A helix-borne phenylalanine, flanked by nonpolar and acidic side chains, marks the binding site on the target, a transposon-transfer assisting protein from Lachnospiraceae. The binder is a nanobody.

Target: MRVRFAEEEYFVMAVFEKDTRTGTMEEIRRVLPFISEDGEMLALVNSTLKKMEQLTDQEFSGMDLETYAQEPAEEA

Starting nanobody: QLQLVESGGGLVQAGGSLRLSCTASGSVSMMGWFRQGPGKEREFVAVIFGGTDFTYYVDSVKGRFTISRDNAKNTLYLQMNSLKSEDTAVYYCAALQPSDEHGFYWGKGTRVTVSS

Co-folded model of the target and the binder:
Amino acid sequence: MRVRFAEEEYFVMAVFEKDTRTGTMEEIRRVLPFISEDGEMLALVNSTLKKMEQLTDQEFSGMDLETYAQEPAEEA
Amino acid sequence: QLQLVESGGGLVQAGGSLRLSCTASGSVSMMGWFRQGPGKEREFVAVIFGGTDFTYYVDSVKGRFTISRDNAKNTLYLQMNSLKSEDTAVYYCAALQPSDEHGFYWGKGTRVTVSS
Repeated sequence: MRVRFAEEEYFVMAVFEKDTRTGTMEEIRRVLPFISEDGEMLALVNSTLKKMEQLTDQEFSGMDLETYAQEPAEEA
Repeated sequence: QLQLVESGGGLVQAGGSLRLSCTASGSVSMMGWFRQGPGKEREFVAVIFGGTDFTYYVDSVKGRFTISRDNAKNTLYLQMNSLKSEDTAVYYCAALQPSDEHGFYWGKGTRVTVSS
């Protein structure tokens, strides 16, 4: 996969995950009006969306977002 | 190093209520709850954003769970009402601070058991 996501971006995708790439992006976009005064969060969310635009639907469906939701085991 | 400490788990009958707490050792931009039920993978429950009171919930808990926070105490809450047996899980606090190098953090979890 040519697009590389930061750990924080994986977390954003895992929170809003739907069955499809475009469905997930739509859910993430709903956050934007509510974080407009948080520049760091806005930058993170916009970066996540921009990278998701570069994915194919198949690349998205092959991502293991559940692994990032379980990251405490890797940190410990 | 940000630390997250959950509390408030316990045994409750179906239809009952519990309130979970999570205290962060520093400021965070986003906090939320995930849960892992018996034999299941960890799943998203609810999230709240730091600069606003915007909240987002998984569909299965909408109308029953309320996420909130007290910024003065760096504490996240999850009020769980109308509990069902399928809500049985270990509940994990999670936090995101984008300015940190590794800005994603997990707590150790607090166990909630809902009996019929």

Every structure and binding change here is computed, not measured. Numbering is sequential along each chain rather than by an antibody scheme. Mutated residues are always the binder's, and their contact partners the target's.

That phenylalanine, target Phe11, starts out against binder Met30, Phe34, Ala94, Leu96 and Phe104. Each mutant is built on and compared with the parent, the best design so far, and its mutations are dropped unless it scores higher.

## Mutant 1

Problem: Ser29 grazes target Asp38 and Met41, Gly51 has no steady partner, and Tyr56 lies against Val15 and Phe16. What follows from tyrosine, threonine and tryptophan in their respective places?

Solution: Predicted binding is about the same. The pose shifts: Tyr29 meets target Met41, the Thr51 backbone hydrogen-bonds to Asp38, and Trp56 trades Val15 for Arg30, Val31 and Phe34. Losses elsewhere may offset these gains.

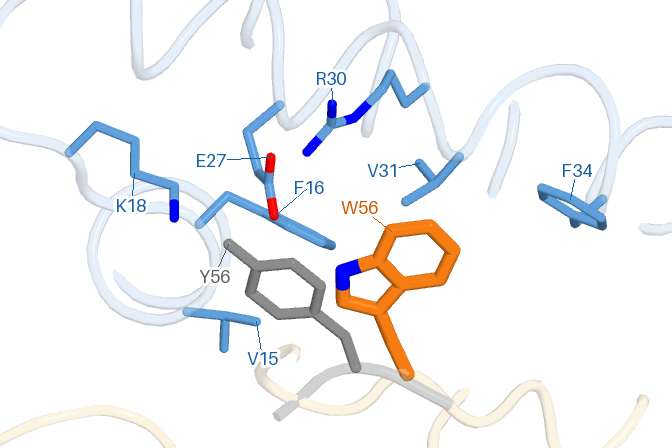
Tryptophan (orange) in place of Tyr56 (gray), with target Phe16, Arg30, Val31 and Phe34 (blue). In every panel, a dashed line is a polar contact in that particular model; the description keeps to bonds found in a majority of the models.

## Mutant 2

Problem: Val47 and Glu101 brush target Val15 and Glu8, respectively. What about leucine in place of Val47, glutamine in place of Glu101 and phenylalanine in place of Tyr56?

Solution: The mutant scores below the parent. It cannot be placed reliably on the target, so no contacts explain why.

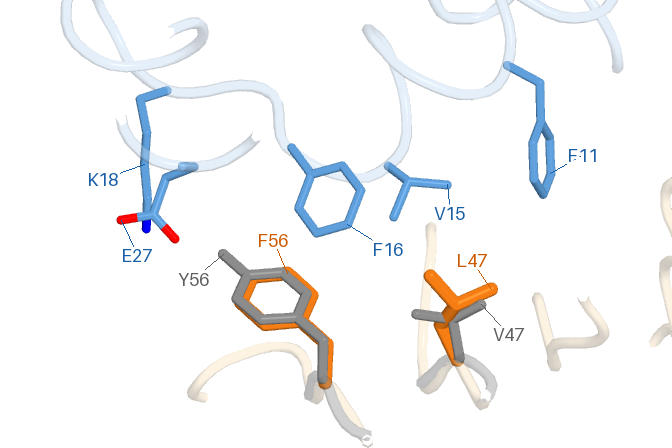
Phenylalanine at 56 and leucine at 47, with target Phe11, Val15 and Phe16.

## Mutant 3

Problem: His102 skims target Glu8. Does this acidic site favor arginine in place of His102, with lysine in place of the unengaged Gly51?

Solution: The mutant scores level with the parent. Lys51 forms a salt bridge with target Asp38, while Arg102 finds no partner. The cost of shedding water may cancel the new attraction.

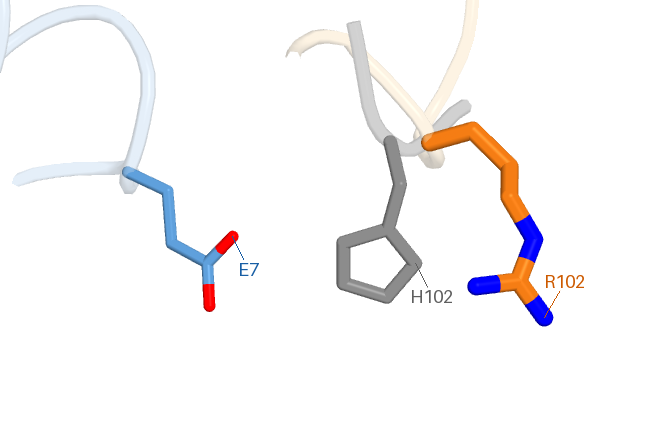
Arginine in place of His102, with target Glu7.

## Mutant 4

Problem: Phe54 rests on target Val31 and Phe34, Phe104 rests on Phe11, and Asp100 grazes Glu8. What does tyrosine in place of both phenylalanines do, with asparagine in place of Asp100?

Solution: The calculation has no clear preference. Tyr54 keeps both partners and Asn100 has none. Tyr104 leaves target Phe11 for Glu7 and a hydrogen bond to the Tyr68 backbone, perhaps an even exchange.

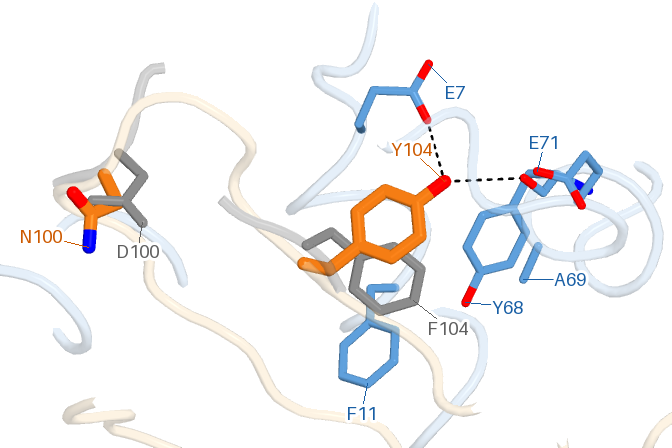
Tyrosine at 104 and asparagine at 100, with target Glu7, Phe11 and Tyr68.

## Mutant 5

Problem: Tyr56 covers target Val15 and Phe16, and Phe104 covers Phe11. What comes of phenylalanine in place of Tyr56, threonine in place of Phe104, and glycine and valine in place of the little-engaged Ser29 and Gly51?

Solution: This is a poorer predicted binder, with no dependable pose. Like mutant 2, it lacks the Tyr56 hydroxyl, but neither mutant isolates that change.

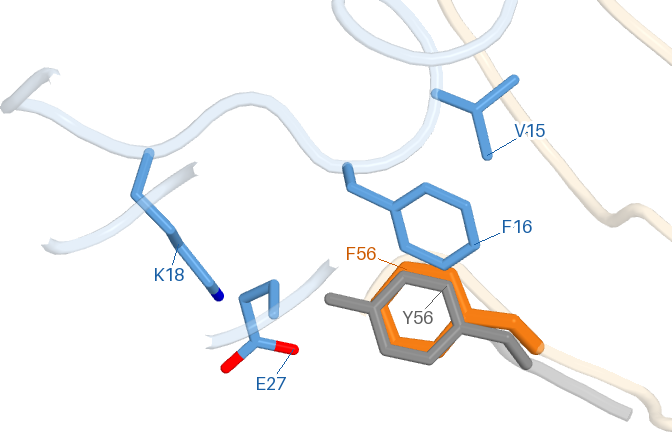
Phenylalanine in place of Tyr56, with target Val15, Phe16 and Glu27.

## Mutant 6

Problem: Pro98 touches target Glu40 and Met41. How does leucine in place of Pro98 fare, with valine in place of Phe104 beside target Phe11?

Solution: Predicted binding is stronger, and this mutant becomes the parent. Leu98 additionally reaches target Leu44, Val104 contacts Glu7, Glu8 and Phe11, and binder Trp106 gains Phe11. The branched side chains probably fit these helices better, though their contributions cannot be separated.

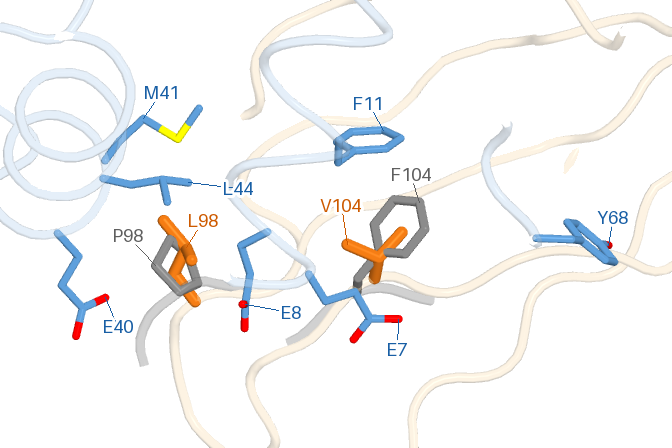
Valine at 104 and leucine at 98, with target Glu8, Phe11, Met41 and Leu44.

## Mutant 7

Problem: Ser29 brushes target Met41, while Phe54 spans Val31 and Phe34. What happens with tyrosine in place of Ser29 and isoleucine in place of Phe54?

Solution: The calculation disfavors the pair. Tyr29 meets target Asp38 and Glu40, but Ile54 loses Val31, and binder Trp106 loses Phe11. Thinner nonpolar packing is a plausible cause.

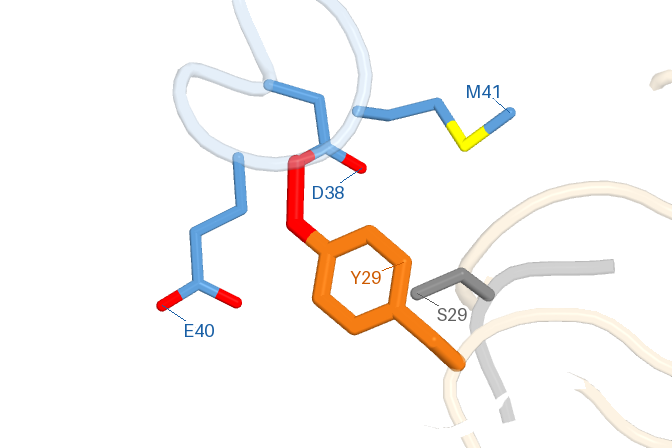
Tyrosine in place of Ser29, with target Asp38, Glu40 and Met41.

## Mutant 8

Problem: Ser29 and Thr52 skim target Met41 and Phe34, respectively, while Asp53 and Gln97 lack steady partners. What if asparagine, serine, glycine and arginine take their places, in that order?

Solution: The mutant scores above the parent and replaces it. Asn29 hydrogen-bonds to target Asp38 and Glu40 and leans on Met41, while Ser52 bonds to the backbone of target Phe34. Gly53 and Arg97 remain unengaged. An amide donor suits carboxylates, though a more positive net charge could also help.

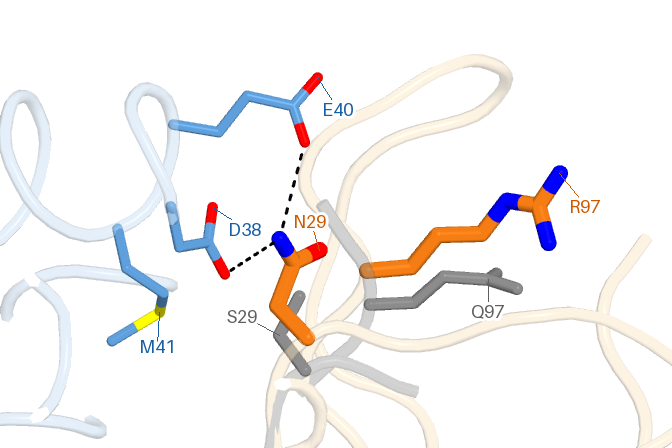
Asparagine at 29 and arginine at 97, with target Asp38, Glu40 and Met41.

## Mutant 9

Problem: His102 and the Gly103 backbone hydrogen-bond to target Glu8. What results from arginine in place of His102, proline in place of Gly103, and serine and aspartate in place of the partnerless Asp100 and Glu101?

Solution: Predicted binding hardly moves. Both hydrogen bonds disappear, and of the four only Pro103 touches target Glu8, suggesting those bonds are dispensable here.

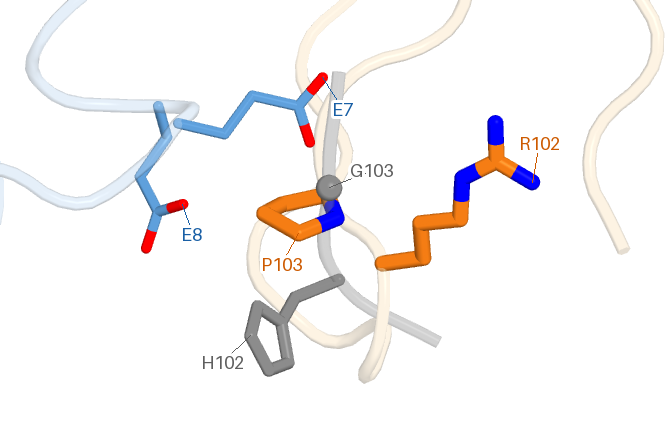
Proline at 103 and arginine at 102, with target Glu7 and Glu8.

## Mutant 10

Problem: Phe54 touches target Phe34; Leu98 touches Glu8, Glu40, Met41 and Leu44; His102 bonds to Glu8. How do methionine, tyrosine and asparagine fare in their respective places?

Solution: Predicted binding is weaker. Met54 adds target Val31, but Tyr98 trades Met41 for Ala43, and Asn102 touches Glu8 without bonding. The ring at 98 may fit less well than leucine.

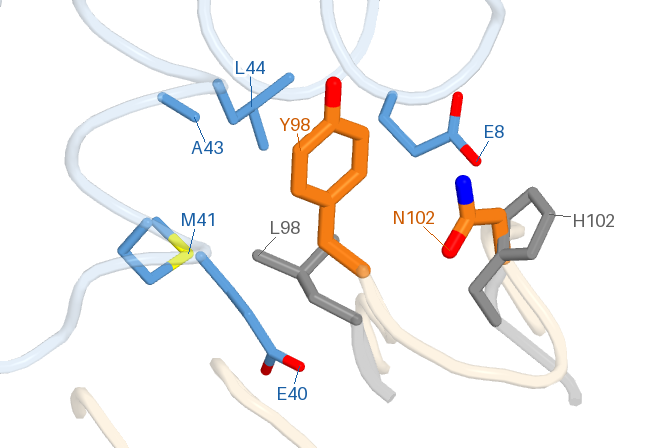
Tyrosine at 98 and asparagine at 102, with target Glu8, Met41, Ala43 and Leu44.

## Mutant 11

Problem: Leu96 nestles among target Glu8, Phe11, Met41 and Leu44, and Val104 among Glu7, Glu8 and Phe11. What about tyrosine in place of Leu96 and phenylalanine in place of Val104?

Solution: The mutant scores far below the parent and has no reliable pose. Since the starting design accommodates Phe104, crowding by Tyr96 is the likelier cause, though unproven.

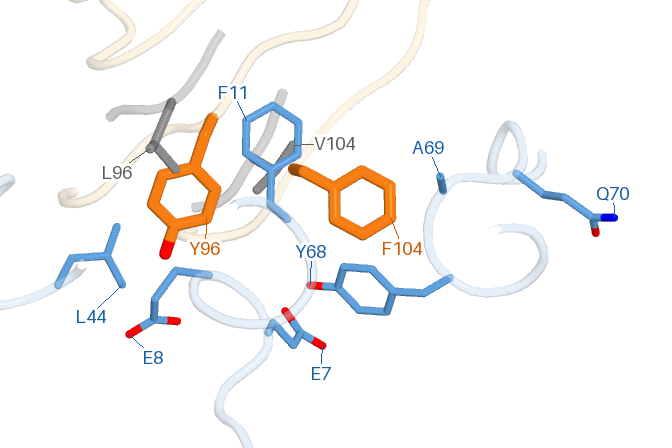
Tyrosine at 96 and phenylalanine at 104, with target Glu8, Phe11 and Leu44.

## Mutant 12

Problem: Leu96 and Leu98 share target Glu8, Met41 and Leu44, while Ser52 and Gly103 hydrogen-bond to target Phe34 and Glu8, respectively. What follows from isoleucine, valine, glycine and alanine in their places, in that order?

Solution: A poorer predicted binder results. Ile96 loses target Met41, Val98 keeps only Glu40, and both hydrogen bonds vanish. Side chains that branch nearer the backbone may lack leucine's reach.

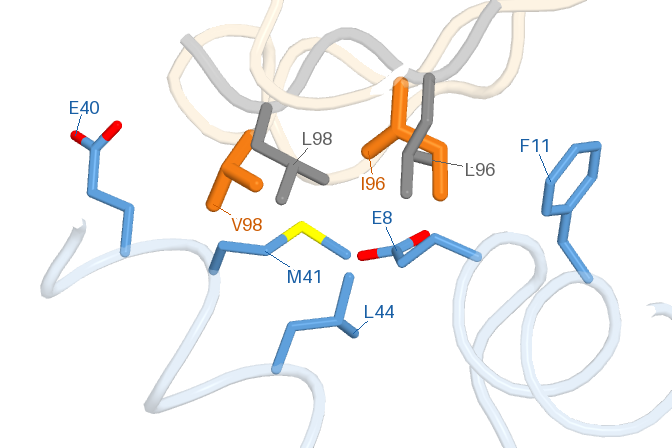
Isoleucine at 96 and valine at 98, with target Phe11, Glu40, Met41 and Leu44.

## Mutant 13

Problem: Gly51 has no partner, while His102 and Gly103 bond to target Glu8. What comes of lysine in place of Gly51, arginine in place of His102 and serine in place of Gly103?

Solution: Mutant and parent score about alike. Lys51 bonds to the target Glu37 backbone, Ser103 bonds to Glu7 and Glu8, and Arg102 merely grazes Glu7. Hydrogen bonds lost at binder Asn29 and Ser52 may balance the gains.

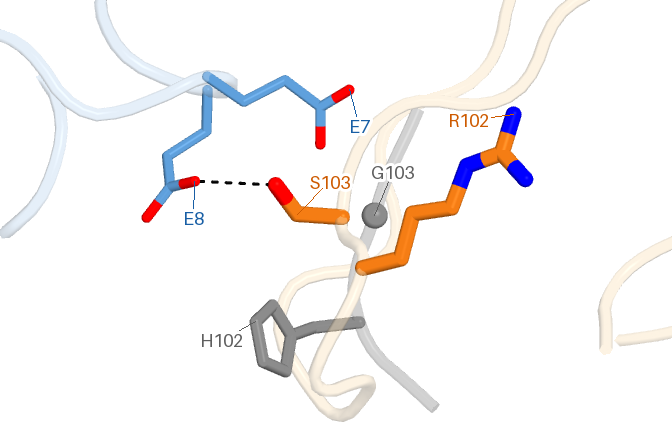
Serine at 103 and arginine at 102, with target Glu7 and Glu8.

## Mutant 14

Problem: Neither Gly50 nor Gly51 holds the target, and His102 bonds to Glu8. What happens with isoleucine in place of Gly50, lysine in place of Gly51 and arginine in place of His102?

Solution: The calculation favors this mutant, making it the parent. Arg102 forms a salt bridge with target Glu8, and Lys51 lies against Asp38. The same two mutations bring no gain in mutants 3 and 13, so Ile50, itself without steady contact, may help indirectly by shaping its loop.

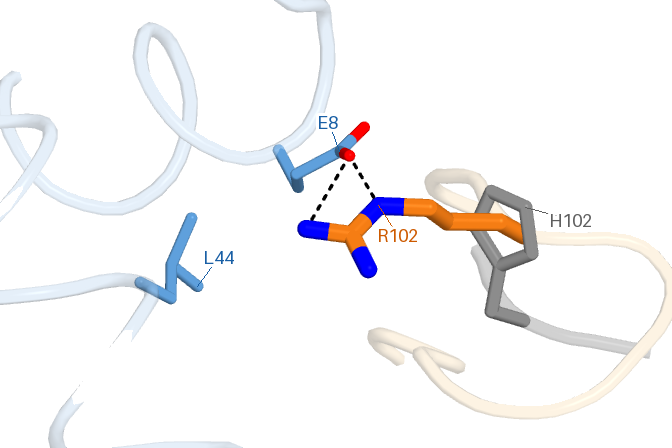
Arginine in place of His102, with target Glu8 and Leu44.

## Mutant 15

Problem: Phe49 contacts target Phe16, Val31, Ile35 and Met41; Lys51 contacts Asp38; Tyr56 contacts Val15, Phe16 and Glu27; Leu98 contacts Glu8, Glu40, Met41 and Leu44. What if tyrosine, leucine, histidine and glutamate take their respective places?

Solution: Predicted binding is far weaker. Tyr49 bonds to target Asp38 but leaves Phe16 and Val31, His56 loses Glu27, and Glu98 sits near the like-charged Glu8. Leu51 retains Asp38. Repulsion and lost packing probably both contribute.

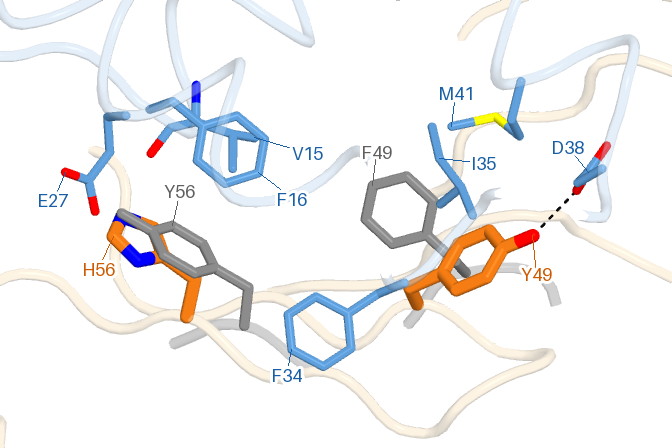
Tyrosine at 49 and histidine at 56, with target Val15, Phe16, Ile35 and Asp38.

## Mutant 16

Problem: Val28 has no partner, Lys51 touches target Asp38, Phe54 spans Val31 and Phe34, and Gly103 skims Glu7 and Glu8. What about alanine in place of Val28 and Lys51, tyrosine in place of Phe54 and arginine in place of Gly103?

Solution: The combination scores below the parent. Tyr54 keeps its partners, Ala28 and Arg103 have none, and Ala51 only brushes target Glu37 and Asp38. Reduced packing at binder 29, 51 and 96 may outweigh new hydrogen bonds elsewhere.

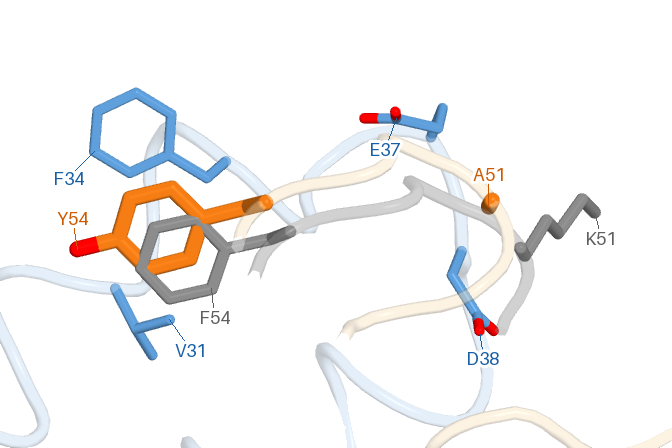
Tyrosine at 54 and alanine at 51, with target Val31, Phe34, Glu37 and Asp38.

## Mutant 17

Problem: Tyr56 covers target Val15 and Phe16 and hydrogen-bonds to Glu27. How does lysine in place of Tyr56 fare, with valine in place of the lightly engaged Gly103?

Solution: The pair is disfavored by the calculation. Lys56 keeps only target Phe16 and approaches the like-charged Lys18. Val103 meets Glu8, but binder Arg102 loses its salt bridge. Either change could be responsible.

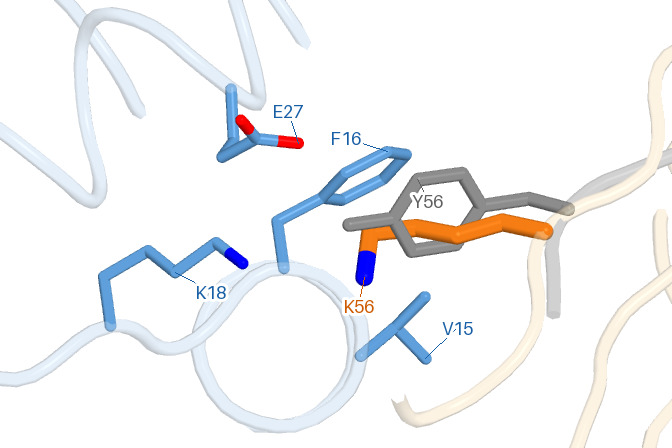
Lysine in place of Tyr56, with target Val15, Phe16, Lys18 and Glu27.

## Mutant 18

Problem: Met30 touches target Phe11 and Met41, Gly103 grazes Glu7 and Glu8, and Val104 contacts both glutamates and Phe11. What results from phenylalanine, serine and proline in their respective places?

Solution: The mutant is a poorer predicted binder. Phe30 adds target Val15 and Ser103 meets Glu8, but Pro104 loses Glu8. As in mutant 17, binder Arg102 loses its salt bridge and Leu96 leaves target Leu44, which may explain the decline.

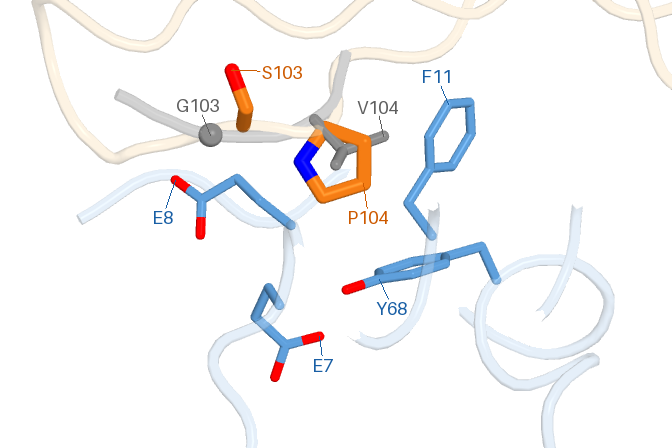
Proline at 104 and serine at 103, with target Glu7, Glu8 and Phe11.

## What the target wants

The best design is mutant 14, which also carries the mutations of mutants 6 and 8. It scores far above the start, with a confidently predicted interface.

Final nanobody: QLQLVESGGGLVQAGGSLRLSCTASGSVNMMGWFRQGPGKEREFVAVIFIKSGFTYYVDSVKGRFTISRDNAKNTLYLQMNSLKSEDTAVYYCAALRLSDERGVYWGKGTRVTVSS

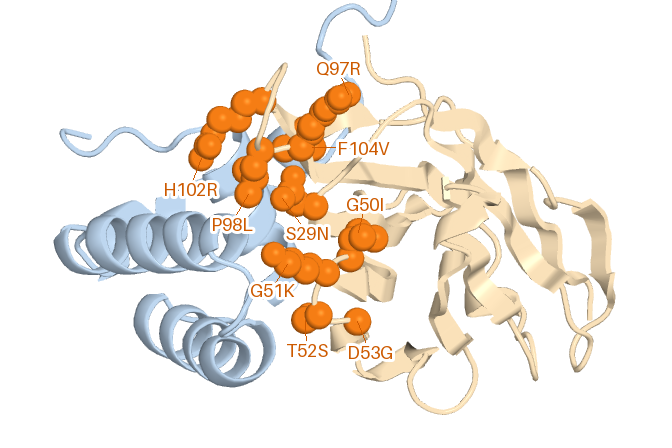
The final complex, with the target pale blue, the binder pale orange and side chains that differ from the start as orange spheres.

The predictions favor a nonpolar core around target Phe11, built from binder Met30, Phe34, Ala94, Leu96, Val104 and Trp106, with Leu98 reaching target Met41 and Leu44. They favor aromatic rings at binder 49, 54 and 56 over the patch formed by target Val15, Phe16, Val31, Phe34 and Ile35. At the acidic rim, the favored design offers hydrogen-bond donors and positive charge: binder Asn29 to target Glu40, Tyr56 to Glu27, Lys51 beside Asp38 and Arg102 to Glu8. Added charge or hydrogen bonds alone do not ensure stronger predicted binding.

The calculation disfavors combinations that replace leucine at binder 96 or 98, put glutamate near target Glu8 or lysine near target Lys18, or exchange binder Tyr56 for anything tried except tryptophan. Because every mutant combines several mutations, these preferences for single positions remain inferences.